A methionine lies amid the nonpolar side chains of this site, with lysines and glutamates nearby. It belongs to the target, an HTH arsR-type domain-containing protein from an unclassified Candidatus Omnitrophota organism.

Target sequence: MITEKTLDNILNSKSKIAIIRLFVSKTVDFKATGREVAKLTCFSAPAAHAALKELFNQGILKLDNIGKQHIYSLDNDNRITRKILKPMFKEEVSLKSELKDG

Starting minibinder, 74 residues: GEEEIEEEVEKLKKKLSEEEVGFVQNFFSYFAEEVEELAKKYGIKKSKAKKILAKARLRFFKVFLEGKKELEED

Here is the predicted structure of the unmutated complex.
Amino acid sequence: MITEKTLDNILNSKSKIAIIRLFVSKTVDFKATGREVAKLTCFSAPAAHAALKELFNQGILKLDNIGKQHIYSLDNDNRITRKILKPMFKEEVSLKSELKDG
Amino acid sequence: GEEEIEEEVEKLKKKLSEEEVGFVQNFFSYFAEEVEELAKKYGIKKSKAKKILAKARLRFFKVFLEGKKELEED
Repeated sequence: MITEKTLDNILNSKSKIAIIRLFVSKTVDFKATGREVAKLTCFSAPAAHAALKELFNQGILKLDNIGKQHIYSLDNDNRITRKILKPMFKEEVSLKSELKDG
Repeated sequence: GEEEIEEEVEKLKKKLSEEEVGFVQNFFSYFAEEVEELAKKYGIKKSKAKKILAKARLRFFKVFLEGKKELEED
């Protein structure tokens, strides 16, 4: 069951939205370090790190600690991700495509 | 036309809480608040951008409502 508090807590900052957009736009096996995420989303390293940690704690991202590396990936089994986040960002992509083709 | 689309959006909004409506509108408003800027950015007429945005707004609400219902049905 979804509540408004759950969604508010997931999508409550531009950096978290940008990071979710990044991960849902990639293949299911996409993985990235915090430094790579900061580069790809154009946020500062501290902002990206804080947002990644929150998304991991909320069950949206998975974290693998391999040596000194912190490697993030999308939890594709998360029901909010499958039923809300992926469909919403898919519609965002469709909107951008329509604006480009127009 | 666009008036029919907005009527459908209002019907969908009644099925959602105020916070859920706010979420969908915040998600959508990243692209839609300034139609003139989007038309310039993508090199299209304002009237065409307005049509695309109106249809997209309806789809954002439909997709969100469908996802919410599926989460509630488990």

All structures and outcomes here come from computational prediction, and none has been checked by experiment.

Initially, the binder lays its second and third helices across the target, with binder F27, F60 and V63 around that methionine, target M88. Each design mutates the best design so far and is compared with it.

## Design 1

D to E at position 74 alters a binder loop residue that forms a salt bridge with target R79. Computed binding stays about level. The longer glutamate pairs with both R79 and R82 of the target, but the extra bridge brings no evident benefit, and the mutation is set aside.

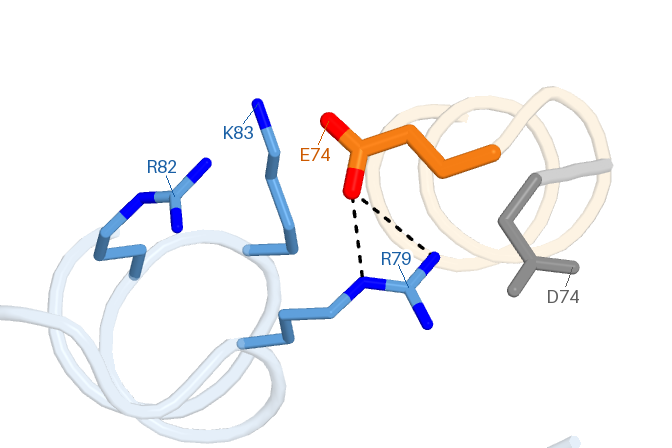
D to E at position 74 near target R79, R82 and K83, with the old side chain gray, the new one orange and target residues blue. Only one of the repeated predictions is pictured each time, with dashes for its possible hydrogen bonds; a bond that most other predictions lack is treated as absent in the text.

## Design 2

In helix 3, F to E at position 60 replaces a ring resting on target M88, E91 and E92. The modelled interaction barely changes. The glutamate loses that packing and sits near the like charge of target E92, while binder E34 and L38 pick up target K96. These gains may offset the loss. The starting design stays.

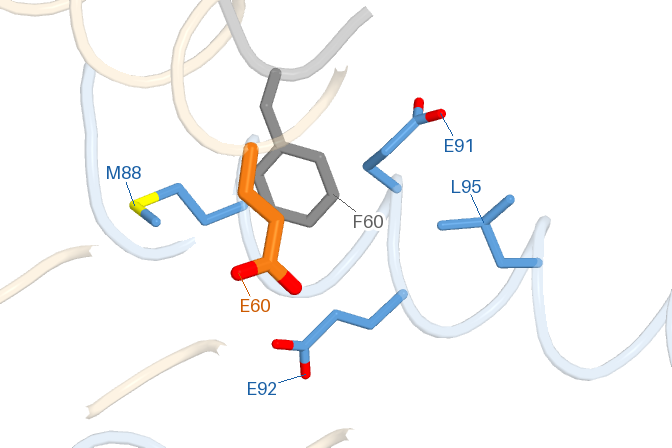
F to E at position 60, with target M88, E91, E92 and L95.

## Design 3

Helix 3 takes I to L at position 52, F to K at position 64 and L to R at position 71. The old residues touch, respectively, target E98 and L99; L7 and I84; and I2, R79, K83 and I84.

The result is a poorer predicted binder and is dropped. The new leucine meets target L95 and L99, the lysine keeps only I84, and the arginine merely grazes its neighbors. Placing charges against a nonpolar patch may be the cost, though no mutation is isolated.

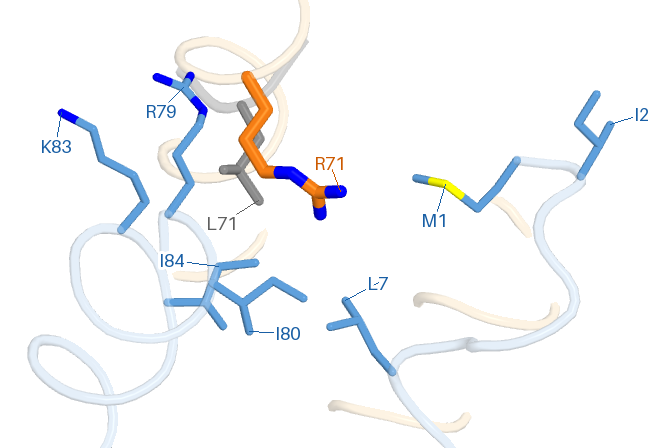
L to R at position 71, with target I2, L7, R79, I80, K83 and I84.

## Design 4

This design combines F to V at position 31, G to F at position 67 and L to Q at position 71. Binder F31, in helix 2, rests on target E92, G67 skims target K83 and I84, and L71 covers those two plus I2 and R79.

Computed binding goes down sharply, and the design is discarded. The valine touches target E92 and L95, the new ring covers I2, K83 and I84, and the glutamine hydrogen-bonds to the backbone of M1 and I2. The ring may crowd position 71 out of its old site, but the three effects cannot be separated.

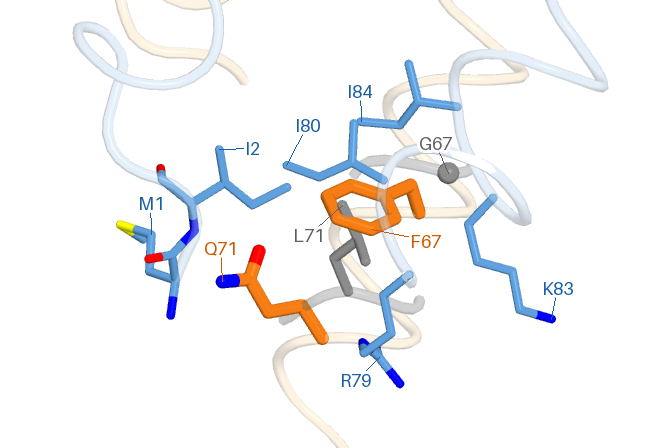
L to Q at position 71 and G to F at position 67, with target M1, I2, R79, K83 and I84.

## Design 5

A to R at position 56 changes a helix 3 residue lying against target L95. The predicted loss is large, so alanine stays. The arginine still touches L95 but forms no salt bridge with the nearby target glutamates. A long, charged side chain probably fits poorly in this close, nonpolar spot.

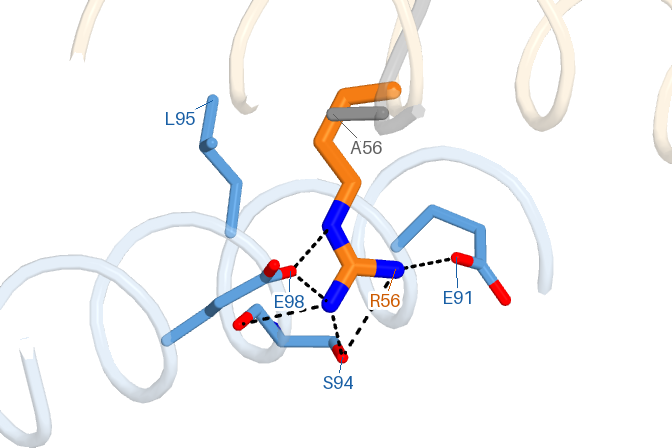
A to R at position 56, with target E91, S94, L95 and E98.

## Design 6

L to M at position 38 concerns a helix 2 residue with no lasting target contact. The modelled interaction gets stronger, making this the best design so far. Methionine lies along target K96, L99 and K100, and binder F23, V24 and F27 also gain contacts. Its longer, flexible chain likely reaches surface that leucine misses.

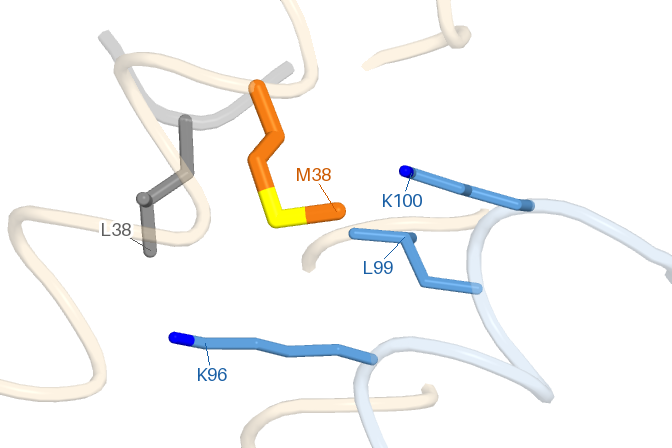
L to M at position 38, with target K96, L99 and K100 and the old binder laid onto the new pose.

## Design 7

Y to N at position 30 removes a helix 2 ring that lies on target S13, K14 and I17. This is computed to be favorable and is carried forward alongside M38. Asparagine keeps I17 and adds a hydrogen bond to target R21, while binder F23 reaches target I10. A compact polar group may suit this basic edge better than a ring.

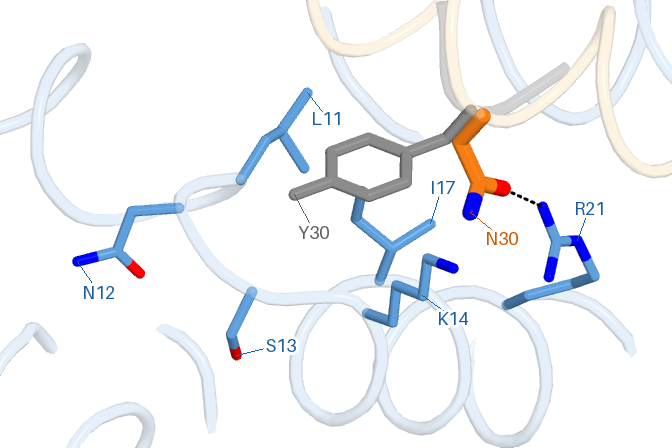
Y to N at position 30, with target S13, K14, I17 and R21.

## Design 8

E to I at position 20 and E to W at position 33, in helix 2, accompany K to A at position 55, in helix 3. Binder E20 brushes target I2 and L7, E33 pairs with target K14, and K55 touches target L95 and pairs with E98.

The modelled interaction gets much weaker, and none of the three is kept. Isoleucine settles on target L7, but tryptophan and alanine find no steady partner. Giving up both salt bridges is a plausible cause.

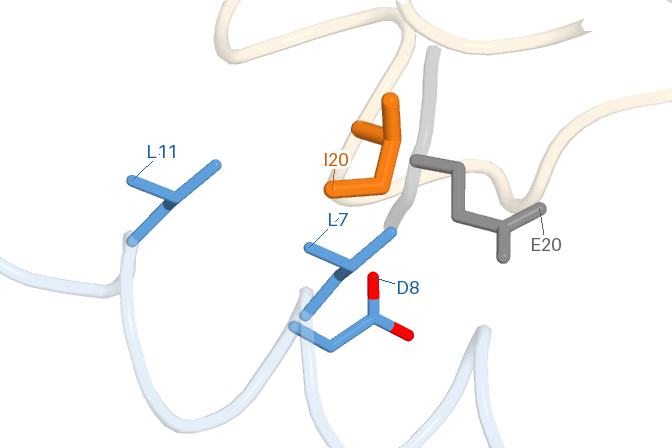
E to I at position 20, with target L7, D8 and L11 and the old binder laid onto the new pose.

## Design 9

E to D at position 19 shortens a helix 2 acid that touches target E4 and D8. Predicted binding holds steady, and the mutation is not adopted. The aspartate lies near D8 instead of E4, perhaps trading one repulsion for another.

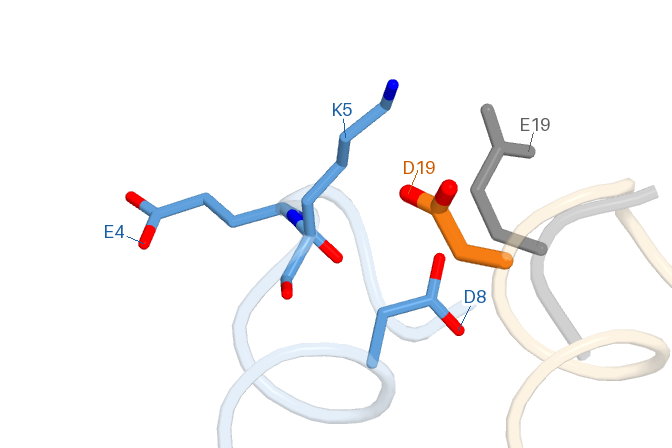
E to D at position 19, with target E4, K5 and D8.

## Design 10

Y to L at position 42 swaps a helix 2 ring resting on target K100. There is little change in computed binding, and tyrosine remains. Leucine touches the same lysine, suggesting that this contact needs no aromatic ring.

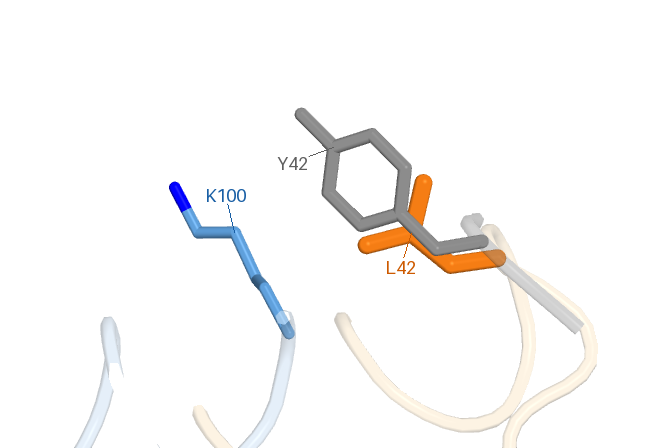
Y to L at position 42, with target K100.

## Design 11

The mutations are F to M at position 23, N to W at position 30 and V to M at position 63. Binder F23 nestles among target L7, I10, L11, I84 and M88. Binder N30 meets target I17 and R21, and V63 covers target P87, M88 and E91.

Together they give a predicted loss and are dropped. Binder M23 touches only target L7, D8 and L11. The tryptophan spreads over target N12, S13, K14 and I17 without the R21 bond, and M63 keeps valine's partners. Thinner packing at 23 and the missing bond could each contribute.

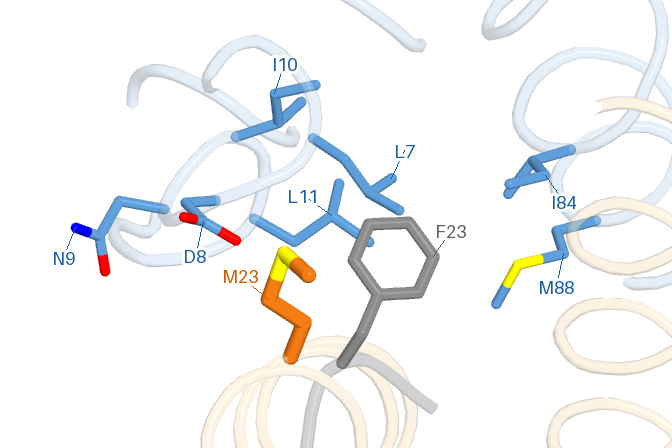
F to M at position 23, with target L7, D8, I10, L11, I84 and M88.

## Design 12

F to T at position 31 replaces a ring now spanning target E92, L95 and K96. Computed binding goes down, so phenylalanine stays. Threonine hydrogen-bonds to E92 but leaves the other two. Broad coverage seems to matter here, which also fits the result with valine in design 4.

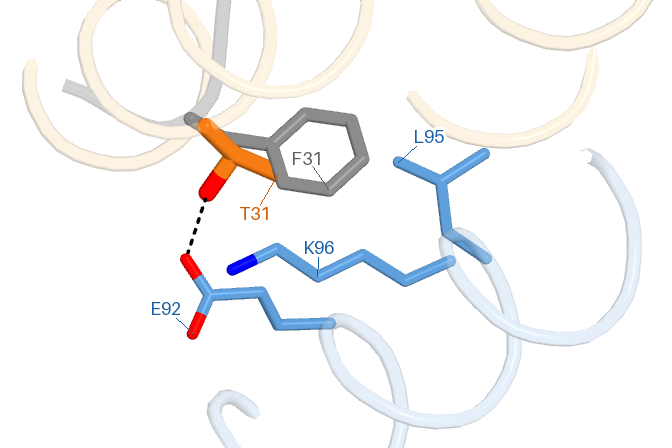
F to T at position 31, with target E92, L95 and K96.

## Design 13

D to Q at position 74 neutralizes the binder's partner for target R79. The design is about as good a predicted binder as before and is not kept. Glutamine only brushes R79, so this peripheral salt bridge appears dispensable.

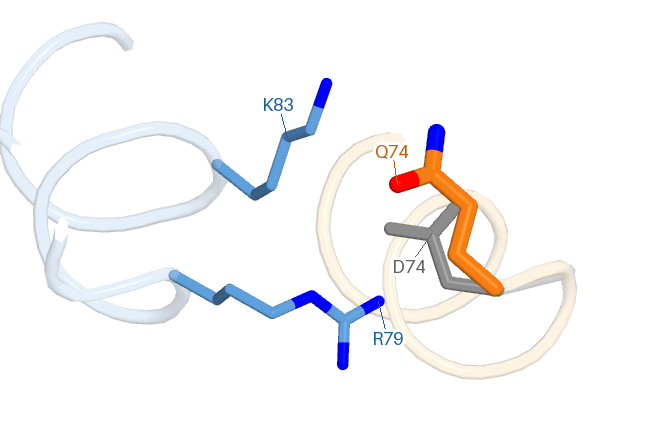
D to Q at position 74, with target R79 and K83.

## Design 14

E to D at position 20 trims a side chain that skims target I2 and L7. The effect is computed to be roughly neutral, and glutamate stays. Aspartate still grazes L7, so there was probably little contact to lose.

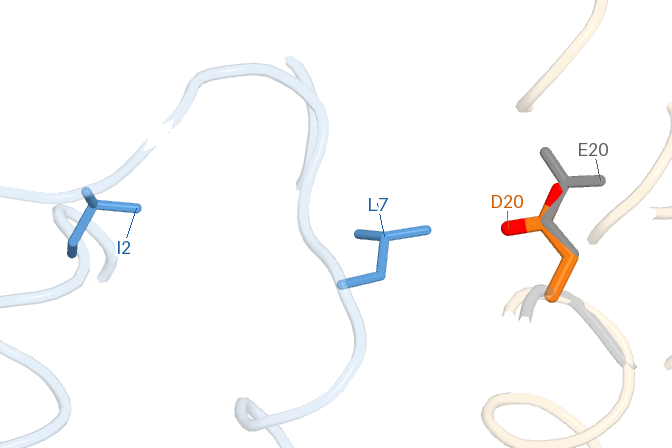
E to D at position 20, with target I2 and L7.

## Design 15

E to Q at position 34 uncharges a helix 2 residue that bridges target R21 and K96 while lying near target E92. This is computed to be strongly unfavorable and is rejected. Glutamine holds no steady contact, and binder F23 loses target L7. Without the two bridges, the helix may shift in this design.

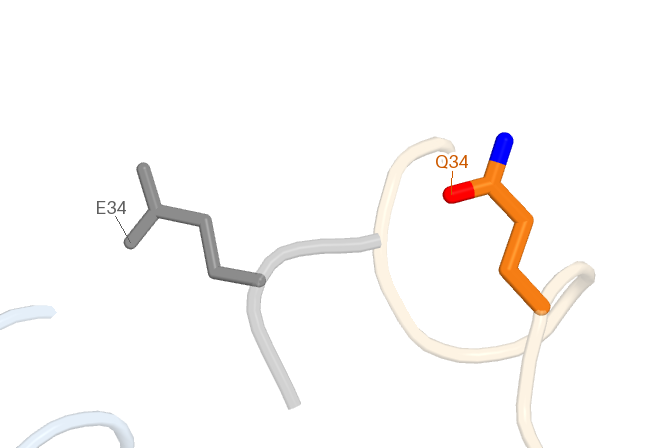
E to Q at position 34, with the old binder laid onto the new pose and no target residue close enough to draw.

## Design 16

E to D at position 19 and E to Q at position 34 join I to F at position 52. The old residues contact, respectively, target E4 and D8; R21 and K96; and E98 and L99.

The combination gives a predicted gain and is kept. Aspartate hydrogen-bonds to the backbone of target D8, glutamine bonds to target E92 and K96, and the ring covers target L95 and L99. Binder A56 and R59 also reach L95. Alone, the first mutation is neutral and the second a large predicted loss, so F52 may seat the binder in a way that accommodates glutamine. It is never tested by itself, however.

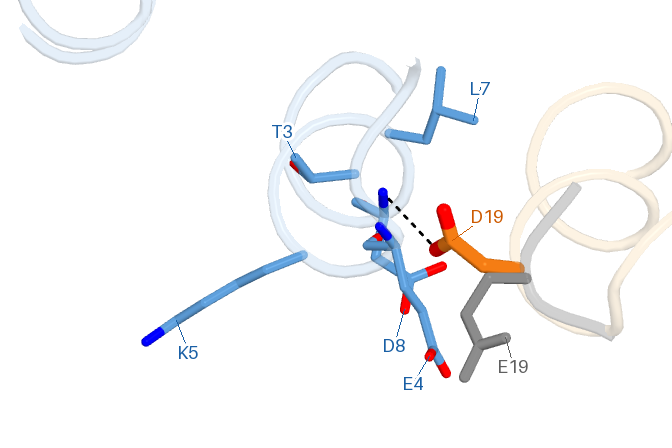
E to D at position 19, with target E4, K5, L7 and D8.

## The resulting binder

Design 16 is the best overall, carrying D19, N30, Q34, M38 and F52. It is a far better predicted binder than the start, and its interface is modelled with confidence.

Final sequence: GEEEIEEEVEKLKKKLSEDEVGFVQNFFSNFAEQVEEMAKKYGIKKSKAKKFLAKARLRFFKVFLEGKKELEED

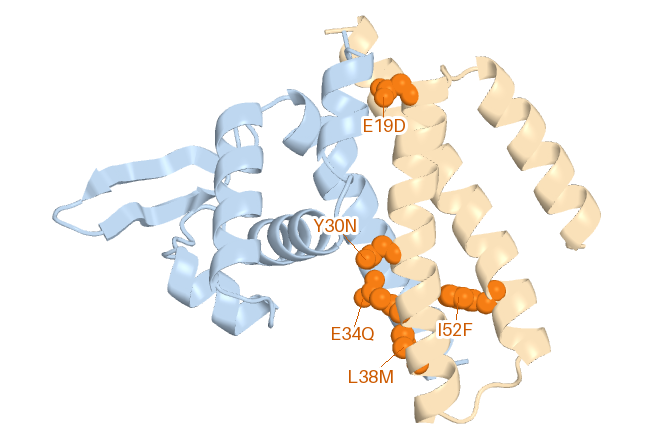
The final complex, with the target pale blue, the binder pale orange and side chains that differ from the start as orange spheres.

## What the target wants

The predictions favor broad nonpolar coverage of two patches. Binder F23, F27, V63, F64 and L71 cover the area around target L7, L11, I84 and M88, although their individual contributions are untested. Around target L95, K96 and L99, the models favor a ring at binder position 31, methionine at 38, small alanine at 56 and, in combination, phenylalanine at 52.

At the edges, they favor a compact hydrogen-bonding residue at binder position 30, facing target R21. Binder E33 and K55 seem worth keeping opposite target K14 and E98. Position 34 favors glutamate unless glutamine comes with the accompanying mutations at 19 and 52. Positions 19, 20, 42, 60 and 74 tolerate the single substitutions tried.

The predictions argue against arginine at 56, shrinking the side chain at 31 and, less certainly, charged or polar replacements at 64 and 71.